Substitutions in a minibinder directed at the C-terminal domain of CapF

The target was the C-terminal domain of a bacterial protein annotated as CapF, a capsular polysaccharide assembly protein. Its site spanned several strands, their neighbouring loops and a short helical stretch. All structures and binding outcomes described here were computed predictions, not measurements.

Target sequence: MKLTKIKCTQQDQRGSITDIIEQLEFNGATMIYSKAGSIRGNHYHKQSIQHIYVLEGKMISRSKKIDEEMVEVVVGKGDLISHDHYEAHMFEAIEDTTFLVLSAGLRTGRDYEKDTYRLKVPIAQYN

Starting sequence of the 64-residue binder: QKILTEDEVHEAIQDAFDEVWELWLQGKIKTQKEAQKAMDKAEKEIYANVVVVPDSGSSSYYDY

Backbone model:
């Protein structure tokens, strides 16, 4: 898991501009709203790479690679998370959370599902 | 030569990938590179023995 705390790029009397991702190809963008307490994921992708930008709220992000210890972080507004190929990941909303997923690779629901593989048990149990 | 739908191939690959995770838990696979190599090999072997046909419909719902 790569975590980046995104900061404002430019600010003037009209407001601000924030560059989230630069010089990166993606072919899918998905807005997700998760109610507090909901859980998503516990899976990994063979081909797809994902960047998750938190627009509002707070959630727990957990990830696991085979030869690395499980990583657990709390993320909120302005945080960008990136996941590699074969990196298992999940999100648990601490409060109502809205986040944007920018995907490179397989982008349709059916093609995405064909690229998605699940872990048998929750990621936190792979300590 | 076996005829499988897209969903059936995905489930066969899922089972093979689950077996790679079990080999890691047993200490028989130790690195991400070894695991990915085993997964790629298993996927190639499945496709080599299968004729894939389209699924019979339905959109998919996917989870993040």
């Amino acid at each position: 898991m790569k975590l980046t705390k995104i900061k404002c790029t430019q600010q003037d009397q009209r407001g601000s501009i924030t560059d989230i991702i630069e010089q990166l190809e993606f072919n899918g963008a998905t807005m997700i709203y998760s109610k507090a307490g909901s859980i998503r994921g516990n899976h990994y992708h063979k081909q797809s790479i994902q960047h998750i930008y938190v627009l509002e709220g707070k959630m727990i992000s957990r990830s696991k690679k085979i030869d690395e210890e499980m990583v657990e972080v709390v993320v909120g507004k302005g945080d960008l998370i990136s996941h590699d190929h074969y990196e298992a990941h999940m999100f648990e909303a601490i409060e109502d959370t809205t986040f944007l997923v920018l995907s490179a690779g397989l982008r349709t629901g059916r093609d995405y599902e064909k690229d998605t593989y699940r872990l048998k048990v929750p990621i936190a149990q792979y300590n | 030569q076996k005829i499988l739908t897209e969903d059936e191939v995905h489930e066969a690959i899922q089972d093979a990938f689950d077996e790679v995770w079990e080999l890691w838990l047993q200490g028989k696979i130790k690195t991400q590179k070894e695991a990915q190599k085993a997964m790629d090999k298993a996927e190639k072997e499945i496709y080599a023995n299968v004729v894939v046909v389209p699924d019979s419909g339905s959109s998919s719902y996917y989870d993040y």

Initially, the binder's first helix lay along target Y44, Y117 and Y126, its second helix met target I66 and Y86, and its tail reached target I32 and Y112. Each step altered the binder and was compared with the baseline, the best design up to that point.

The first step, H10Y, replaced a first-helix histidine that hydrogen-bonded to the backbone of target E113 and T116 and rested against K114 and Y117. Set against the baseline, the variant was a weaker predicted binder. Tyrosine kept most of these contacts but exchanged the bond to target E113 for one to R118. The smaller ring may have fitted better.

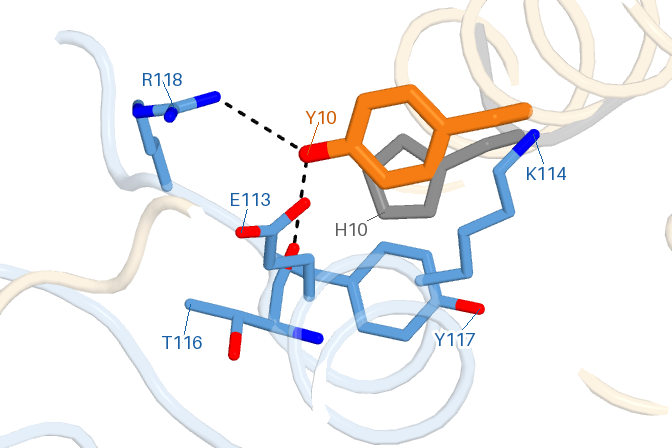
H10Y beside target E113, K114, T116, Y117 and R118, with the old side chain gray, the new one orange and target residues blue. The close-ups each come from a single predicted structure, whose polar contacts are dashed; the discussion ignores those that don't recur across predictions.

Y64V changed the terminal residue, which hydrogen-bonded to target T30 and G41 and contacted I32, Q50, V101 and Y112. The change helped predicted binding and entered the baseline. Valine lay against target I32, R40 and F91, while its backbone bonded to H43, H45 and Y112. A compact side chain may have let the chain end settle among these polar partners.

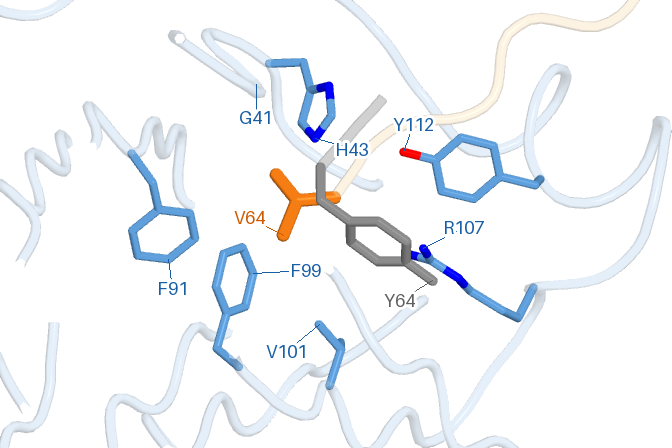
Y64V among target H43, F91, F99, V101 and Y112.

Y61R was examined next, replacing a tail tyrosine that contacted target H43, Y112, E113 and T116. Modelled binding was essentially unaffected. Arginine only grazed target Y112 and E113, suggesting that the ring's contacts were dispensable.

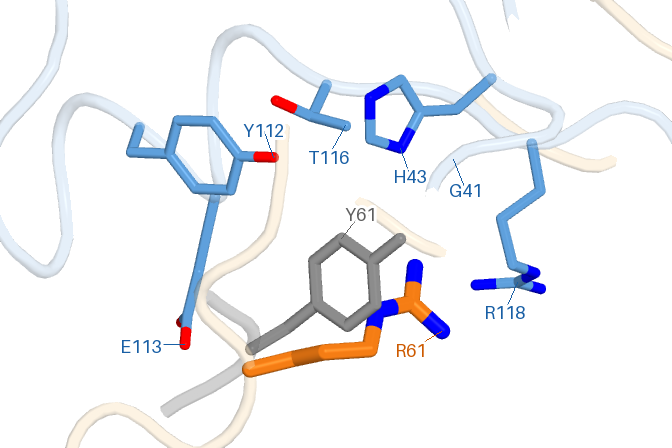
Y61R near target H43, Y112, E113 and T116.

D7E lengthened a first-helix acid that paired with target R110 and sat near the like-charged E113. Predicted affinity matched the baseline. Glutamate made no lasting contact, so the salt bridge probably contributed little overall.

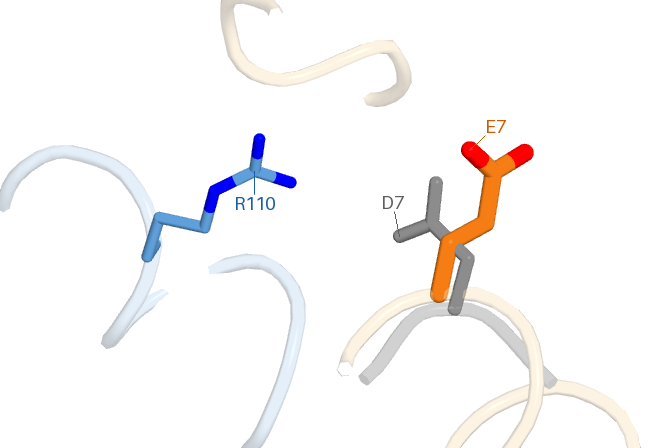
D7E beside target R110.

E11F, Q14M and F17Y came together in the first helix. Binder E11 had paired with target R118, Q14 had touched Y117 and bonded to the R118 backbone, and F17 had met Y44, K46 and Y117. The variant was computed to bind more weakly. Binder F11 lost the salt bridge, M14 kept only packing contacts, and Y17 bonded to target K46 but left Y44. Any of these losses could have been responsible.

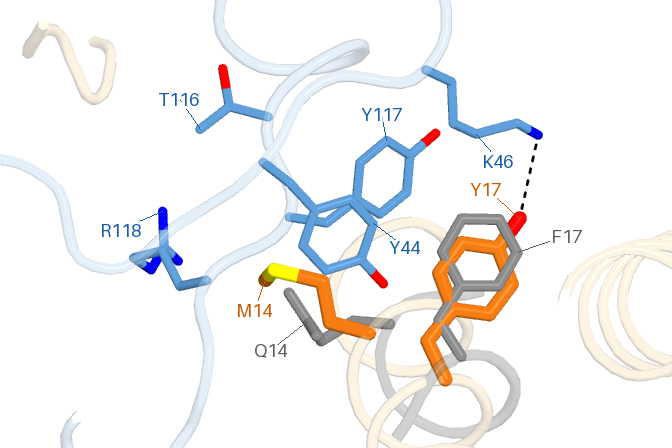
F17Y and Q14M near target Y44, K46, Y117 and R118.

The next step combined D7N, A35Q and D63N. Binder D7 had paired with target R110, A35 in the second helix had touched I66, and D63 in the tail had contacted R40, G41, H43, R107 and Y112. The change was neutral for predicted binding. Glutamine still met target I66, but neither asparagine held a steady contact. The contacts did not explain why so much could be lost without cost.

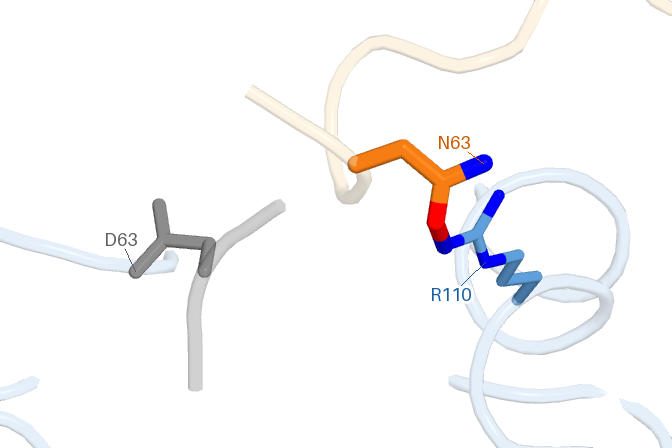
D63N near target R110, with the old binder laid onto the new pose.

D7S, E11D and L25R then replaced the first-helix partners of target R110, R118 and Y126, respectively. Modelled binding was about the same. None of the new residues engaged the target consistently, which suggested that these positions were peripheral.

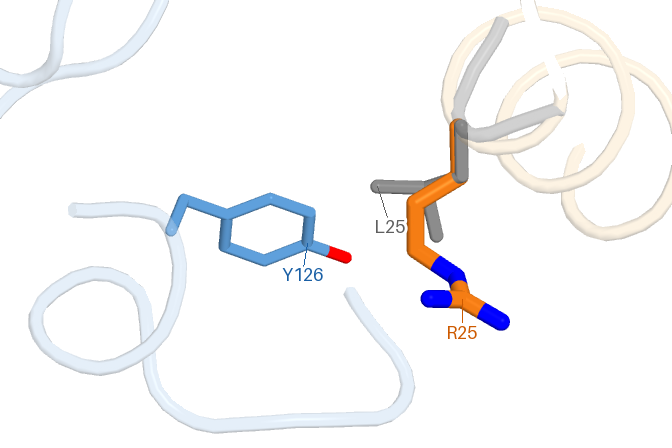
L25R beside target Y126.

W24Y, S60Y and V64Y followed. Binder W24, in the first helix, had met target K64, I66 and Y126, S60 had skimmed E113, and V64 had contacted I32, R40 and F91. Predicted affinity stayed level with the baseline. Binder Y24 bonded to target K64 and kept I66, Y60 remained marginal, and Y64 retained only I32. Valine's earlier advantage may have depended on context, or been offset here by the other substitutions.

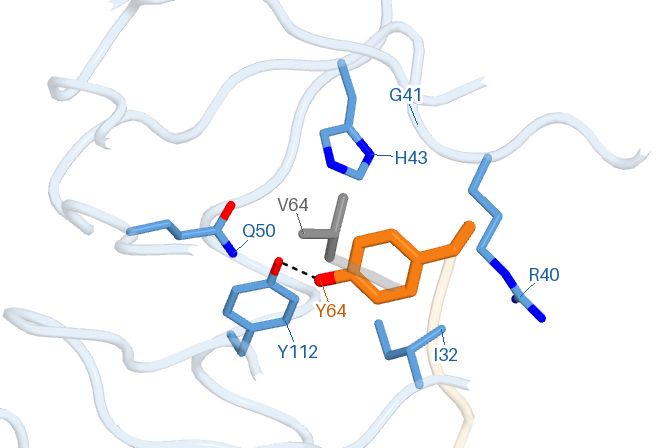
V64Y among target I32, R40, H43 and Y112, with the old binder laid onto the new pose.

A35D replaced the alanine resting against target I66. This variant was a far weaker predicted binder. Aspartate still touched I66 but lay close to target D67, and binder Q32 lost its bond to the I66 backbone. Since the larger, uncharged glutamine had been tolerated, the likely cause was an acid placed beside both a hydrophobic side chain and another acid.

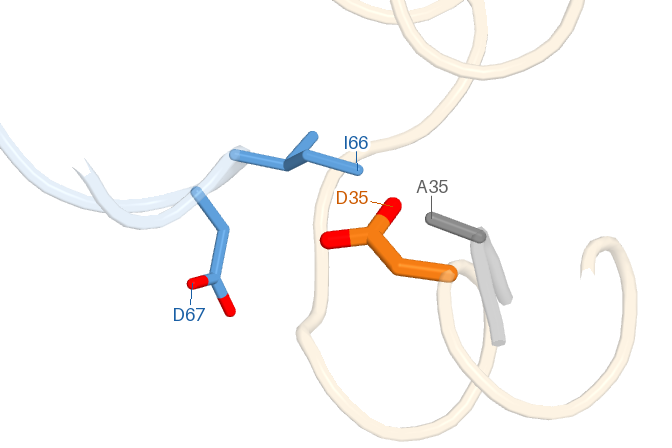
A35D beside target I66 and D67.

Y62D removed a tail ring that hydrogen-bonded to target R107 and lay against Y112. The change was computed to be neutral for binding. Aspartate merely brushed target R40, so this ring also appeared expendable.

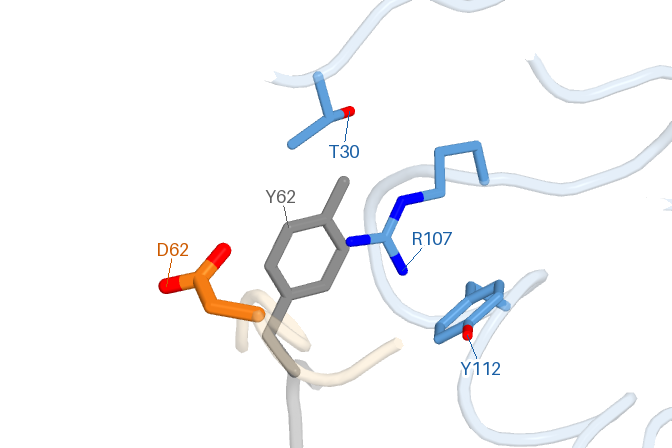
Y62D near target T30, R107 and Y112.

Q14I, D18N and Y61R were examined together. Binder Q14 had contacted target Y117 and R118, D18 in the first helix had rested against K120, and Y61 had engaged H43, Y112, E113 and T116. Predicted binding was enhanced, and all three substitutions were carried forward. Binder I14 lay against target Y117 and R118, N18 bonded to the backbone of R118 and K120, and R61 hardly reached E113. Because Y61R alone had been neutral, the gain probably arose in the helix. An amide, unlike a carboxylate, can donate hydrogen bonds to a backbone, although N18 was not separated from I14.

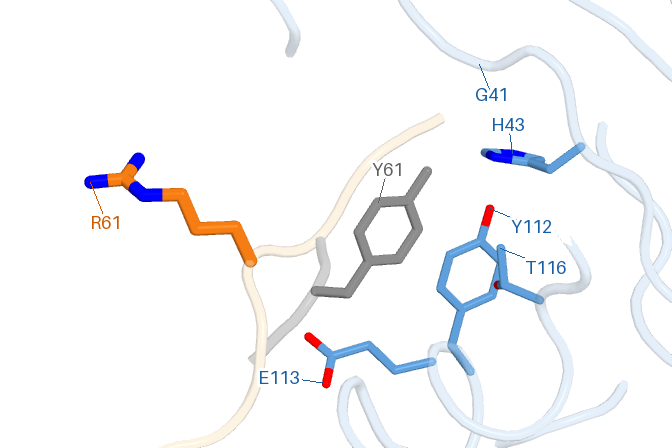
Y61R near target G41, H43, Y112, E113 and T116.

E11S, R61Q and Y62W replaced residues that had, respectively, paired with target R118, grazed E113 and touched Y112. Predicted affinity decreased. Binder S11 lost the salt bridge, Q61 stayed marginal, and W62 met target R107 and Y112. Binder V64 also left target I32, so the bulky tryptophan may have disturbed the tail.

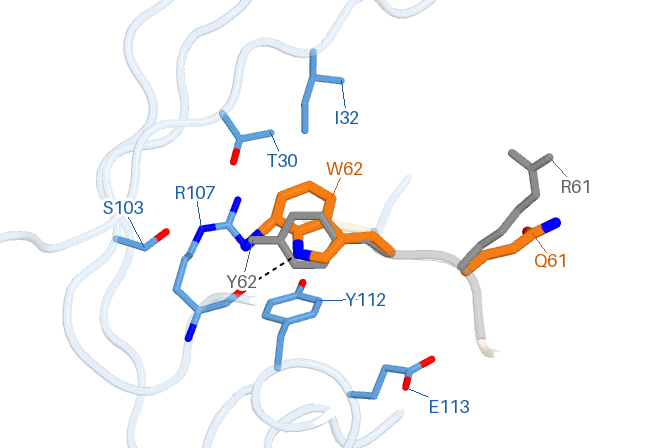
Y62W and R61Q near target I32, R107, Y112 and E113.

F17Y, N18H and V64L came next. Binder F17 had met target Y44, K46 and Y117, N18 had bonded to the R118 and K120 backbone, and V64 had touched I32, R40 and F91. The variant was a weaker binder in the prediction. Binder Y17 again left target Y44, H18 lost the backbone bonds, and L64 exchanged I32 for H89 and F99. The lost bonds were one plausible cause among several.

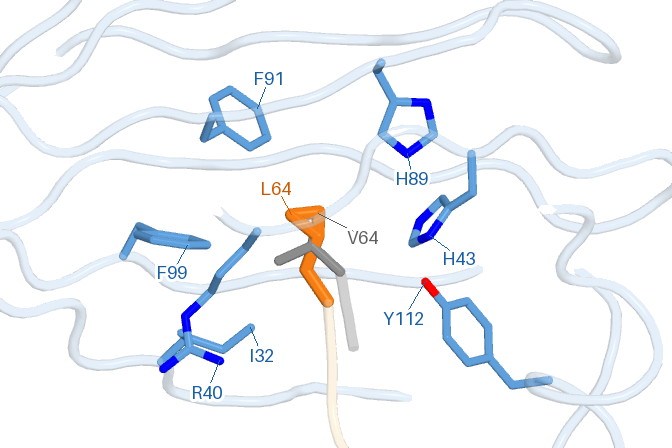
V64L among target I32, R40, H89, F91 and F99.

E11Y, K30N and V64M altered the partner of target R118, a loop lysine at the edge of D67, and the valine against I32, R40 and F91. The change severely hurt predicted binding. Binder Y11 lost its partner, N30 remained marginal, and M64 shifted to target I32, V101 and Y112. As the salt bridge had earlier proved dispensable, the displaced chain end was a reasonable but unproven explanation.

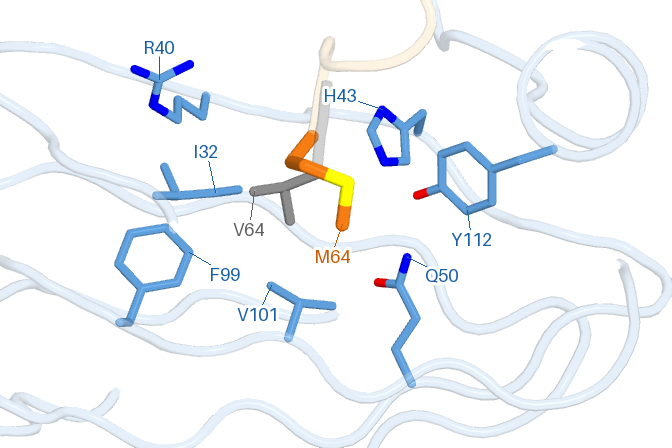
V64M among target I32, R40, V101 and Y112.

L25M, Q32E and S59D were then examined. Binder L25 had touched target Y126, Q32 in the second helix had hydrogen-bonded with I66 and D67, and S59 in the tail had met R110. Modelled binding was greatly diminished. Binder M25 kept its contact, D59 made none, and E32 paired with target K65 but approached D67. The resemblance to A35D suggested charge repulsion, though Q32E was not tested alone.

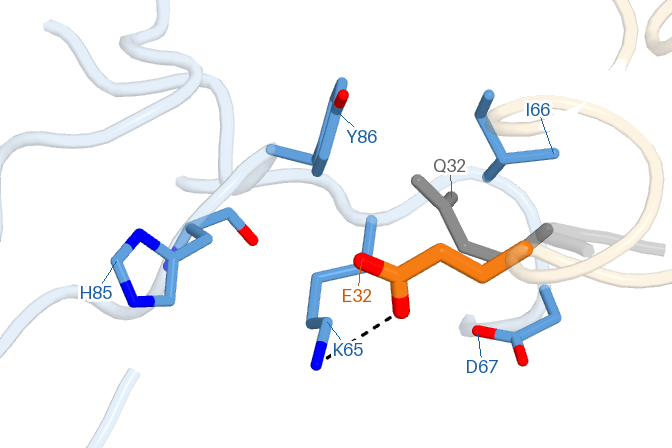
Q32E near target K65, I66, D67 and Y86.

W24Q, Q36I and D55N replaced the tryptophan against target K64, I66 and Y126, a second-helix glutamine against Y86, and a loop aspartate paired with R110. Predicted affinity increased, and this variant became the baseline. Binder Q24 met target I66 and D67, I36 lay against Y86, and N55 largely left R110. Binder W21 also gained a hydrogen bond to target Y44 and contact with A88. Isoleucine may have suited the aromatic surface, or the smaller glutamine may have let W21 settle, but their contributions could not be separated.

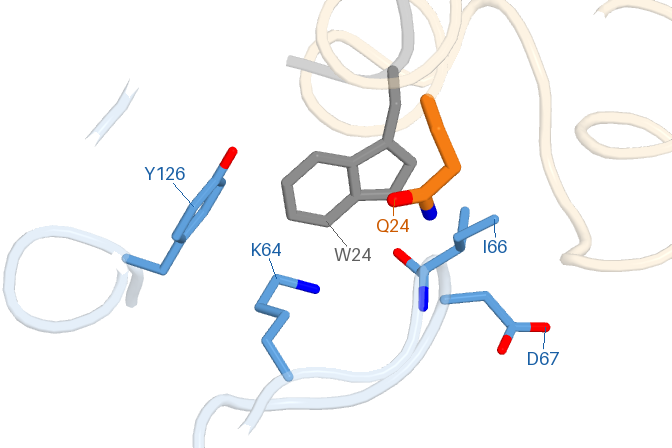
W24Q near target K64, I66, D67 and Y126.

S60Y replaced a tail serine that now hydrogen-bonded to target E113. The variant was an equivalent predicted binder. Tyrosine rested against target G109 and E113, apparently trading a polar contact for packing of similar value.

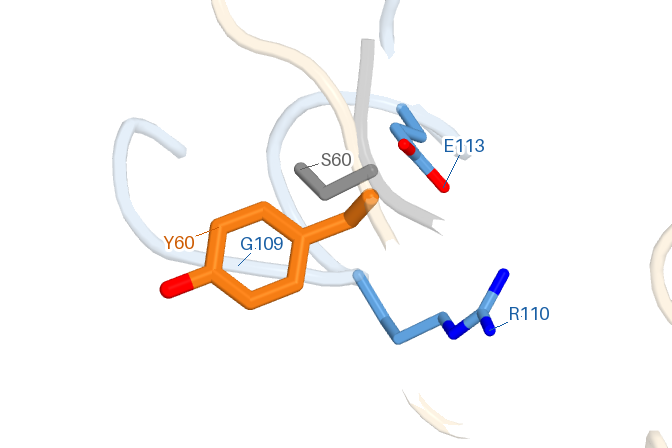
S60Y near target G109, R110 and E113.

I13F, L25V and Q32N changed helical residues that touched target Y117, Y126, and I66 with D67, respectively. The change sharply impaired predicted binding. The binder could no longer be placed reliably, so no new contacts could be read and the cause remained unknown.

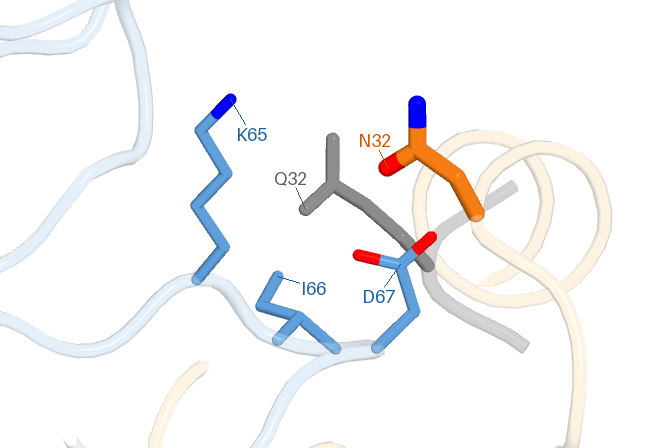
Q32N near target K65, I66 and D67.

F17H, V50T and S60Y were examined together. Binder F17 had met target K46 and Y117, V50 lay in a strand without steady target contact, and S60 had bonded to E113. Modelled binding was essentially unchanged. Binder H17 bonded to target Y44 and kept Y117, T50 stayed uninvolved, and Y60 met G109, R110 and E113. A small polar ring thus seemed able to stand in for phenylalanine.

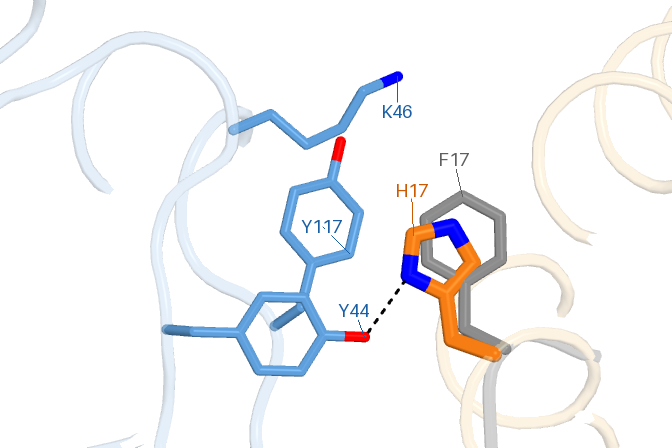
F17H near target Y44, K46 and Y117.

The best design overall carried Q14I, D18N, W24Q, Q36I, D55N, Y61R and Y64V. It was predicted to bind far better than the starting design, with a confidently modelled interface.

Final sequence: QKILTEDEVHEAIIDAFNEVWELQLQGKIKTQKEAIKAMDKAEKEIYANVVVVPNSGSSSRYDV

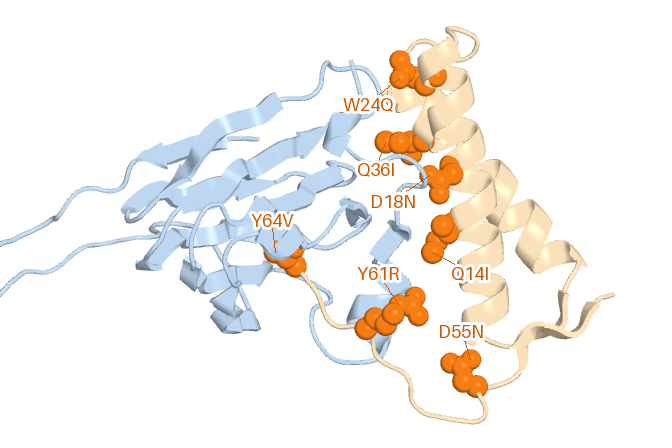
The final complex, with the target pale blue, the binder pale orange and side chains that differ from the start as orange spheres.

The predictions favored a first helix covering target Y117 and Y44, with histidine at binder position 10, isoleucine at 13 and 14, phenylalanine or histidine at 17, and asparagine at 18 facing the target backbone. Tryptophan at 21 lay centrally in this interface but was never varied. Around target I66 and Y86, they favored uncharged binder residues: glutamine at 24 and 32, alanine at 35 and isoleucine at 36. At the chain end, they favored a compact valine against target I32 and F91. Only that valine was shown to help on its own.

The binder's salt bridges from positions 7 and 11 and its rings at 61 and 62 appeared optional. The clearest feature to avoid was an acid near target D67, at binder position 35 and probably 32. Tyrosine at binder position 10 was also disfavored, while tyrosine at 17 and leucine or methionine at 64 appeared only in combinations predicted to bind more weakly.